# A nanobody against a Pseudomonadota Nudix hydrolase domain

Target, a Nudix hydrolase domain-containing protein from Pseudomonadota: MTAIKTKALCIFRYQDKVLLSQGYDPSTDETYFRPIGGGIEFGETSRQAVEREVFEEIDQQMTDAKLLCVLENLFSFDGQPGHEIVFVYEAKFMDETLYKQPEIQGRESTGLSYIARWLSEEQITLKQYPVYPKGIEYWLFK

Starting binder, a 113-residue nanobody (VHH): QVQLVESGGGLVQPGRSLRLSCAASGYPLSLYSAAWYRQAPGKQRELVALIIRKGITDYADSVKGRFTISRDNGKNTVYLQMNSLKPEDTAVYYCNVGLRSYWGQGTQVTVSS

Backbone model:
């Protein structure tokens, strides 16, 4: 049974860069990027979800969280349709030392490890790295 | 949601030119980077040209000097000027906006004598 999934993601900014988790898609043999976050659990607001996910994944607290937009994503993965509603936040790290770390170690709820990196618009766009969710490019670099 | 419609494809002889257009609706194209991809039958889709929001452009080696990507914010349209066309340029050309987010349906370009 396919379902509409809800997610909350957060964009962290420093100078001309944004923090993005790095992934690899073996079906396309491509590196891709997305903001840190995850699924909204029953009984949570999207703000509560994004704060929880960032704490769980990279052990960090955020301040000044603001909702930027809500994106609706229709996509195909491994021949199966997907449907997500994504709440996109912007925030700052309480611990300012993270802005000096070029790579931040993270772990998804699935147990998969990842690296998040500070990336500029040019670093992403000149290489045409896919970014997710669909439509996020404007919000990353506005 | 951004919707994209390509036009300007066709059948042309080698050495001739075509100008492809990608008209967008929904949101201003200036909010996004844009690119042209192409796919020949039985081949993987490949990047042809890109233009980022700041206006910097880049091209596949196979088309450098012959193709030019540009945009017109007033018309909410991205263009691909294709000069000195060769048979190996034959493909369906796709407009892409938003780093793989939105795609047009494609327009066929056939270069044959």
């Amino acid at each position: 049974m396919t379902a509409i999934k809800t997610k909350a993601l957060c964009i962290f900014r420093y100078q001309d860069k944004v923090l993005l988790s790095q992934g690899y898609d073996p079906s396309t043999d491509e590196t891709y990027f997305r903001p840190i976050g995850g699924g909204i659990e029953f009984g949570e607001t999207s703000r509560q979800a994004v704060e929880r996910e960032v704490f769980e994944e990279i052990d960090q607290q955020m301040t000044d969280a603001k909702l930027l937009c809500v994106l609706e994503n229709l996509f195909s993965f491994d021949g199966q349709p997907g449907h997500e509603i994504v709440f996109v936040y912007e925030a700052k790290f309480m611990d300012e030392t993270l802005y000096k770390q070029p790579e931040i170690q993270g772990r998804e709820s699935t147990g998969l490890s990842y690296i998040a990196r500070w990336l500029s618009e040019e670093q992403i766009t000149l290489k045409q790295y896919p970014v997710y969710p669909k439509g996020i490019e404007y919000w990353l670099f506005k | 949601q951004v919707q994209l419609v390509e036009s300007g494809g066709g059948l042309v002889q080698p050495g001739r030119s075509l100008r492809l257009s990608c008209a967008a609706s929904g949101y201003p194209l200036s909010l996004y980077s844009a690119a042209w991809y192409r796919q020949a039958p039985g081949k993987q889709r490949e990047l042809v040209a890109l233009i980022i929001r700041k206006g910097i452009t880049d091209y596949a080696d196979s088309v450098k000097g012959r193709f030019t990507i540009s945009r017109d914010n007033g018309k909410n349209t991205v263009y691909l000027q294709m000069n000195s066309l060769k048979p190996e340029d034959t493909a369906v050309y796709y407009c892409n906006v938003g780093l793989r987010s939105y795609w047009g349906q494609g327009t066929q370009v056939t270069v044959s004598s």

The site lies mainly near the target's C-terminus, where a loop running from Gln128 to Gly135 separates two helical stretches. One carries Glu121, Thr125 and Leu126, and the other Glu137, Tyr138 and Phe141. All three of the binder's CDR loops meet this surface, along with framework residues Tyr37 and Leu47. Numbering is sequential along each chain and follows no antibody scheme.

Structures and changes in binding are all predictions, not measurements. Each trial mutates the incumbent, the best design so far, and is compared with it.

## The CDR loops along the target's loop and helices

Trial 1 combines Leu50Ile in CDR2 with Leu99Pro and Arg100Ser in CDR3, and predicted binding is much weaker. In the incumbent, Leu50 rests on target Leu126 and Gln128, Leu99 nestles among Ile124, Thr125, Gln128, Val131 and Glu137, and Arg100 forms a salt bridge with Glu30. The variant has no reliable placement. Proline's constraint on the backbone is a plausible cause, but the three mutations cannot be separated.

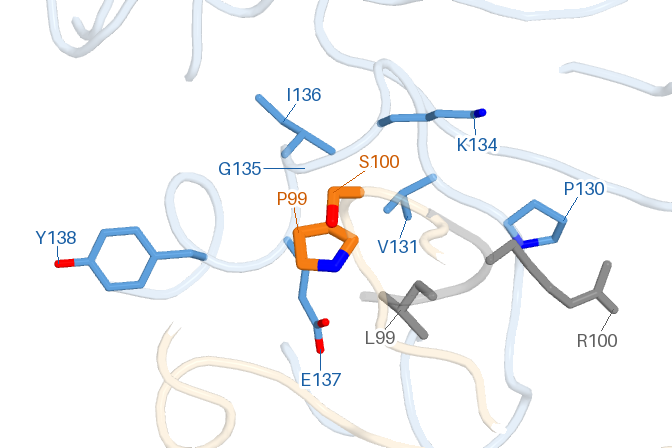
Leu99Pro and Arg100Ser, laid onto the earlier pose near target Pro130, Val131 and Glu137, with old side chains gray, new ones orange and target residues blue. Throughout, dashed lines are the polar contacts of just the one model drawn; the text goes by what most predictions agree on, which may be fewer bonds.

Trial 2, with Ser33Thr in CDR1, Ile52Leu and Leu99Tyr, underperforms badly in silico. Binder Ser33 hydrogen-bonds to target Glu137 through both backbone and side chain, while Ile52 lies against Thr125. Threonine keeps the hydroxyl but adds a methyl, and tyrosine needs considerably more room than leucine. Crowding is possible, though the modelled complex is too uncertain to show it.

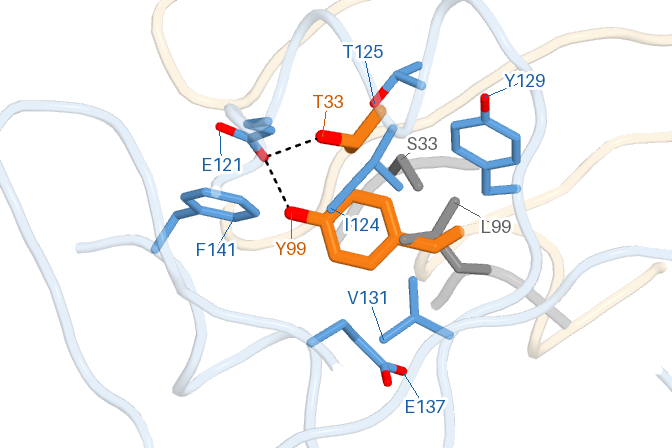
Leu99Tyr and Ser33Thr with target Ile124, Thr125, Val131 and Glu137.

In trial 3, Tyr32Phe and Ala35Ile in CDR1 join Gly98Pro in CDR3. Predicted binding is far weaker. Binder Tyr32 leans on target Tyr138, whereas Ala35 only grazes Gln128 and Gly98 brushes Val131 and Glu137. No dependable pose emerges. Small residues with little contact may still matter, by leaving space or letting a loop bend.

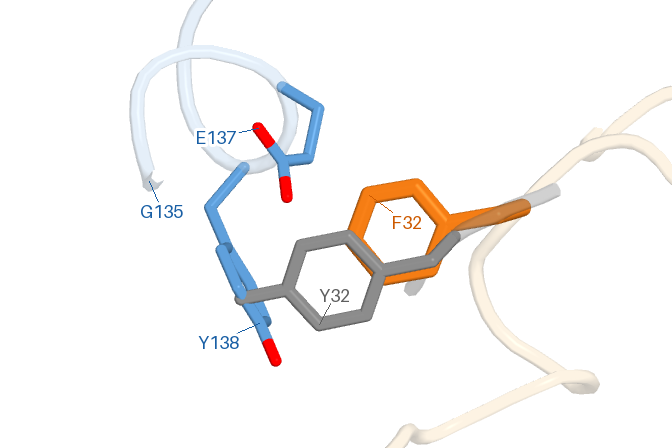
Tyr32Phe beside target Gly135, Glu137 and Tyr138.

Trial 4 introduces Leu31Met, Ser33Arg and Arg53Lys, and it underperforms by a wide margin in silico. Binder Leu31 sits against target Tyr138. Arg53, in CDR2, pairs with Glu121, lies against Phe141 and hydrogen-bonds to its backbone. Lysine keeps the charge but lacks the flat guanidinium group suited to those combined jobs, and arginine at 33 is much longer than serine. The binder's position becomes uncertain, and no single cause is established.

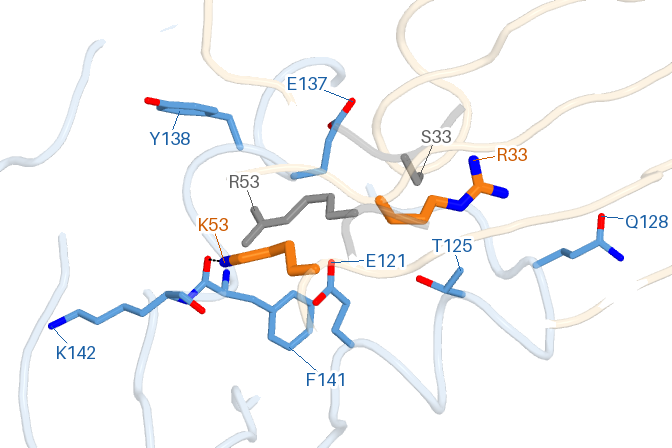
Arg53Lys and Ser33Arg with target Glu121, Glu137 and Phe141.

With Ile56Thr, Gly98Asn and Ser101Asp in trial 5, predicted binding is much weaker. Binder Ile56 has only a glancing contact with target Glu122 and Leu126, but Ser101 rests on Lys134 and hydrogen-bonds to the Gly135 backbone. Aspartate might suit the lysine, yet its carboxylate cannot donate a hydrogen bond as serine does. Without a trustworthy pose this remains conjecture, and the starting design is still the incumbent.

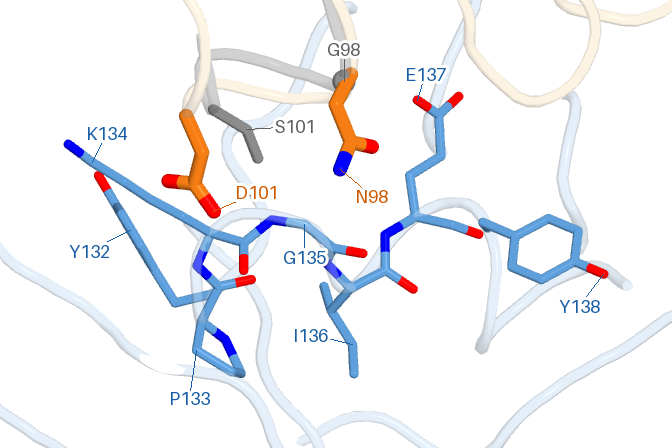
Ser101Asp and Gly98Asn, laid onto the earlier pose near target Lys134, Gly135 and Glu137.

## Around target Tyr138 and Glu137

Trial 6 makes the single CDR1 mutation Leu31Phe, which outperforms the incumbent in silico. Both the old and the new side chain lie against target Tyr138. The partner is unchanged, so the gain probably comes from a broad aromatic ring fitting the tyrosine better. This variant becomes the incumbent.

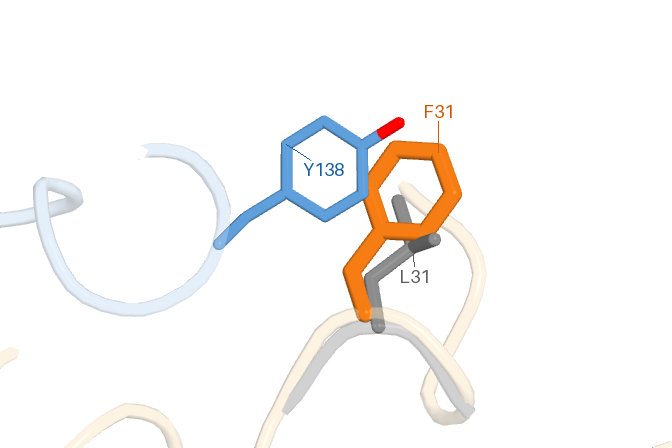
Leu31Phe next to target Tyr138.

Trial 7 tests Ser33His alone, and predicted binding is far weaker. The serine's hydrogen bonding to target Glu137 gives way to a complex that cannot be modelled with confidence. Histidine can also donate a hydrogen bond, so size and geometry are the likelier problems. That reading fits the earlier threonine and arginine variants, although both carried other mutations.

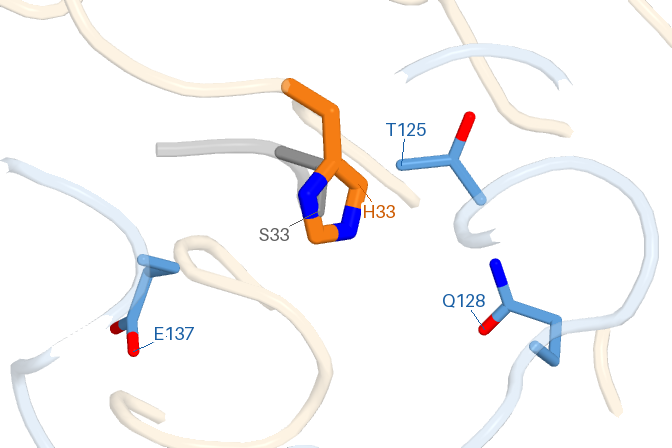
Ser33His with target Thr125, Gln128 and Glu137.

Trial 8 brings together Phe31Leu, Tyr32Phe and Leu99Ile and underperforms heavily in silico. No credible binding arrangement is found. Leu31 already supported a pose in the starting design, which directs suspicion to the other mutations. Binder Tyr32, now just skimming target Gly135, Glu137 and Tyr138, loses its hydroxyl. Isoleucine at 99 branches closer to the backbone and may fit poorly among Ile124, Thr125 and Val131.

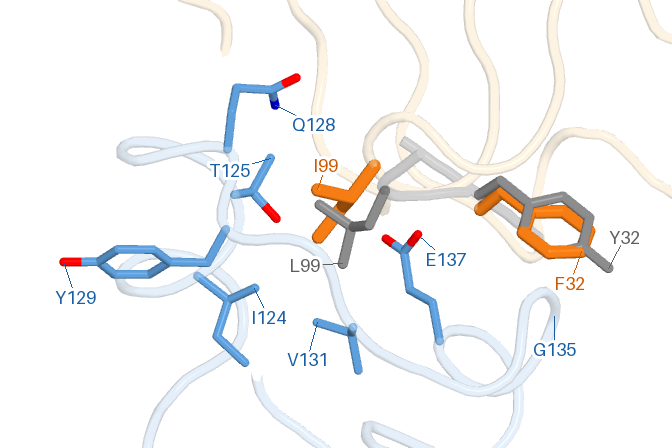
Leu99Ile and Tyr32Phe with target Ile124, Thr125, Val131 and Gly135.

## Target Thr125 and Tyr138

In trial 9, the CDR2 mutation Ile52Val leaves predicted binding about the same. Isoleucine sits against target Thr125, while the shorter valine scarcely reaches Thr125 and Leu126. Binder Lys54 also loses its salt bridge with Glu122. Neither contact seems to contribute much, and the incumbent keeps Ile52.

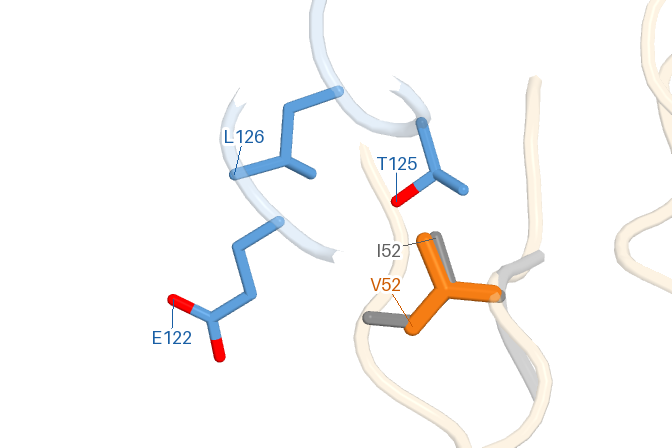
Ile52Val near target Glu122, Thr125 and Leu126.

Trial 10, Phe31Met, underperforms in silico. Methionine still contacts target Tyr138, so the list of partners does not explain the loss. A flexible chain probably matches the tyrosine less well than a rigid ring, consistent with phenylalanine's advantage over leucine. Phe31 stays.

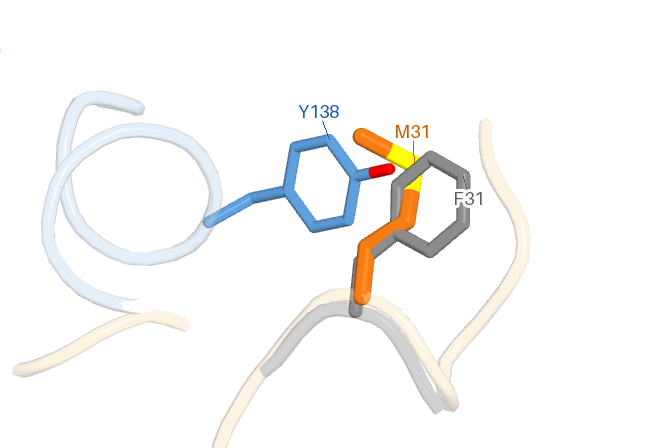
Phe31Met next to target Tyr138.

## Target Gln128 and the Glu121 to Phe141 surface

Trial 11 combines Ala35Phe, Gly98Ser and Tyr102Lys. Predicted binding is much weaker, and the binder's placement is unresolved. Ala35 and Gly98, in faint contact with target Gln128 and Glu137 respectively, both grow larger. Tyr102 in CDR3 covers target Lys134 and Gly135, so lysine there removes a ring and could bring like charges together. Any of these might contribute.

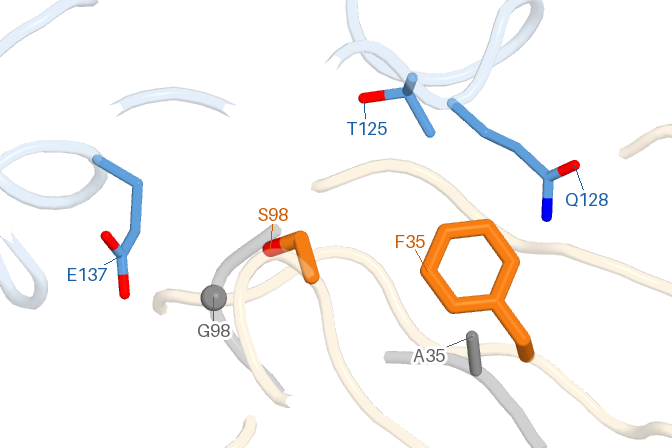
Ala35Phe and Gly98Ser with target Thr125, Gln128 and Glu137.

For trial 12, carrying Tyr32Asp, Ile52Leu and Arg53Lys, predicted binding is again far weaker. Aspartate puts a negative charge where binder Tyr32 skirts target Glu137. Leucine reshapes the side chain facing Thr125, and lysine replaces the arginine linking Glu121 with Phe141. The pose is unreliable, and Arg53Lys again cannot be judged apart from its companions.

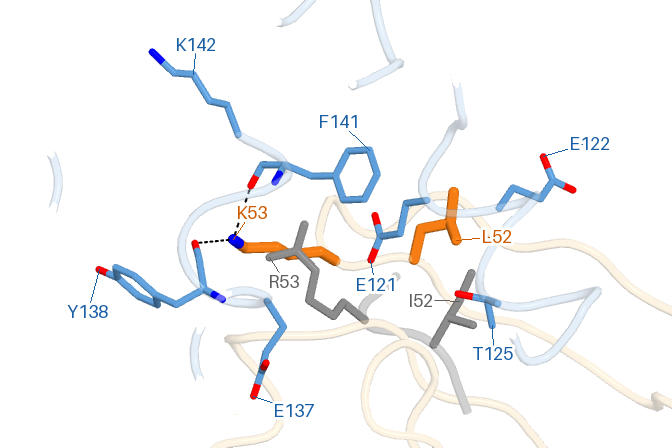
Arg53Lys and Ile52Leu with target Glu121, Thr125 and Phe141.

Trial 13 makes only Arg53Thr and underperforms sharply in silico. Threonine is short and neutral, unable to reproduce arginine's salt bridge to target Glu121 and unlikely to reach Phe141. This one mutation leaves the complex without a convincing pose, suggesting that Arg53 is an anchor. The lysine variants are compatible with a need for arginine's shape as well as its charge.

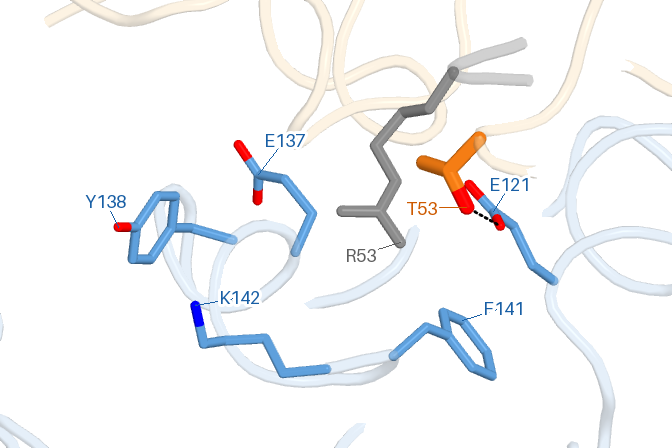
Arg53Thr with target Glu121, Glu137 and Phe141.

Tyr32His, Ala35Lys and the CDR3 mutation Asn96His make up trial 14, where predicted binding is much weaker. All three original residues touch the target lightly, Tyr32 around Tyr138 and the other two at Gln128. The variant cannot be placed reliably, and such slight contacts do not account for it. Larger side chains at 35 and 96 may disturb the nanobody's own packing.

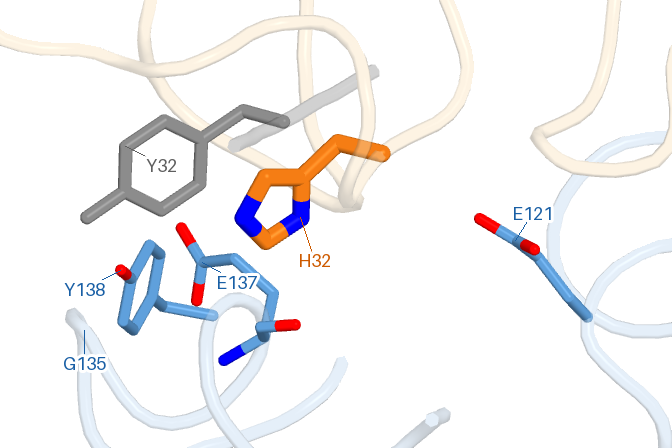
Tyr32His near target Gly135, Glu137 and Tyr138.

## Target Pro130, Thr125 and Leu126

Trial 15 combines Phe31Leu, Ile52Ser and Arg100Tyr, and it outperforms the incumbent in silico. Binder Leu31 still meets target Tyr138, and Ser52 only brushes Thr125. Tyr100 gives up arginine's salt bridge to Glu30 but keeps the contact with Pro130 and adds Gln128. Its neighbour Leu99 gains a backbone-to-backbone hydrogen bond with target Val131 while losing contact with Thr125. The salt bridge from binder Lys54 to Glu122 also disappears.

Aromatic rings often stack well on proline, so Tyr100 may seat CDR3 more snugly along the target loop. No mutation can take sole credit, however. All three are carried forward in the new incumbent.

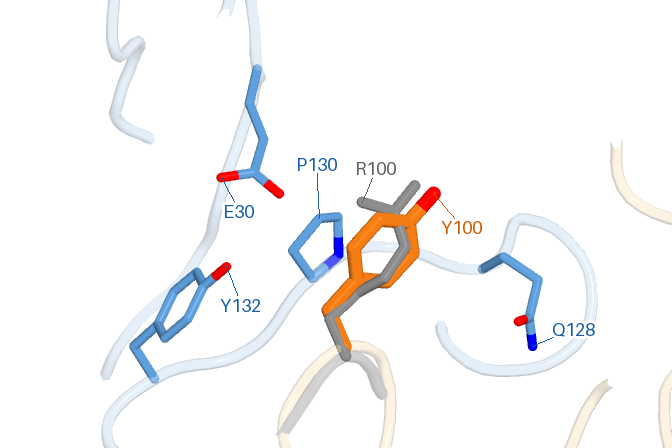
Arg100Tyr with target Glu30, Gln128, Pro130 and Tyr132.

Trial 16 makes Asp58His in CDR2, and predicted binding is far weaker. Aspartate and histidine both just graze target Leu126, but binder Leu50 loses its contact with that leucine. The larger ring may disturb this hydrophobic patch indirectly, although the contacts only partly explain so large a drop. Asp58 is retained.

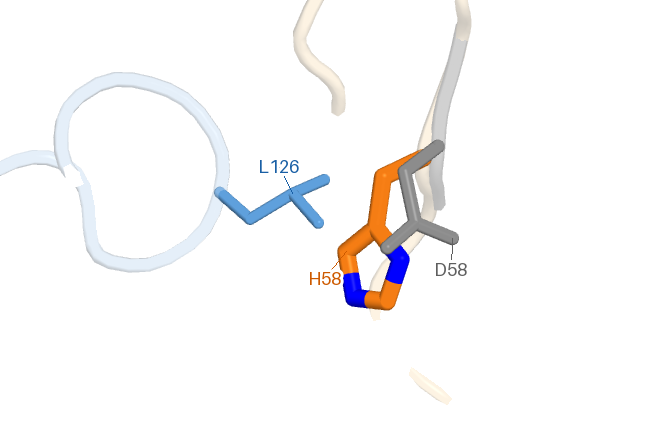
Asp58His beside target Leu126.

## The whole interface

The best design overall comes from trial 15: QVQLVESGGGLVQPGRSLRLSCAASGYPLSLYSAAWYRQAPGKQRELVALISRKGITDYADSVKGRFTISRDNGKNTVYLQMNSLKPEDTAVYYCNVGLYSYWGQGTQVTVSS

It differs from the start by Ile52Ser and Arg100Tyr, since position 31 has returned to leucine. Its predicted binding is much stronger than the starting design's, and its interface is modelled with confidence.

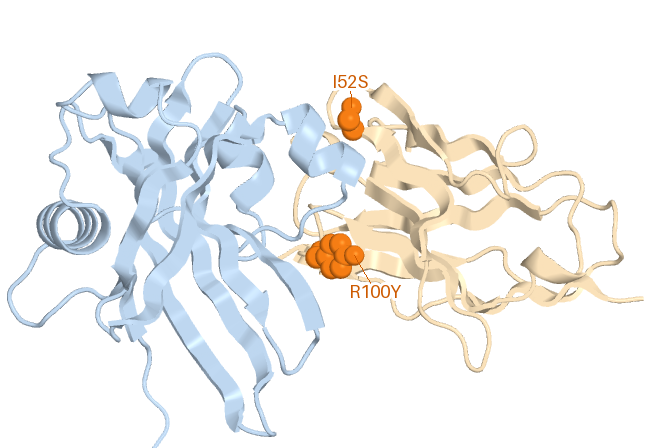
The final complex, with the target pale blue, the binder pale orange and side chains that differ from the start as orange spheres.

## What this target wants from a binder

The predictions favor a small hydrogen-bonding serine at binder position 33 for target Glu137, and arginine at 53 to span Glu121 and Phe141. Against target Tyr138, position 31 does better with phenylalanine than with leucine or methionine in direct comparisons, though phenylalanine is untested alongside Ser52 and Tyr100. Position 52 can be small, and the salt bridges to target Glu30 and Glu122 appear dispensable.

In CDR3, the favored arrangement has Leu99 against target Ile124 and Val131, aromatic Tyr100 on Pro130, and Ser101 and Tyr102 at Lys134 and Gly135. The evidence for each comes from contacts and combined mutations. Binder Tyr37, Leu47 and Leu50 complete the interface around target Gln128 and Leu126.

The predictions argue most directly against histidine at 33 or 58 and threonine at 53. They also suggest caution in replacing Tyr32 or Leu99, or enlarging Ala35 or Gly98: every variant that does so underperforms in silico, though always with other mutations present.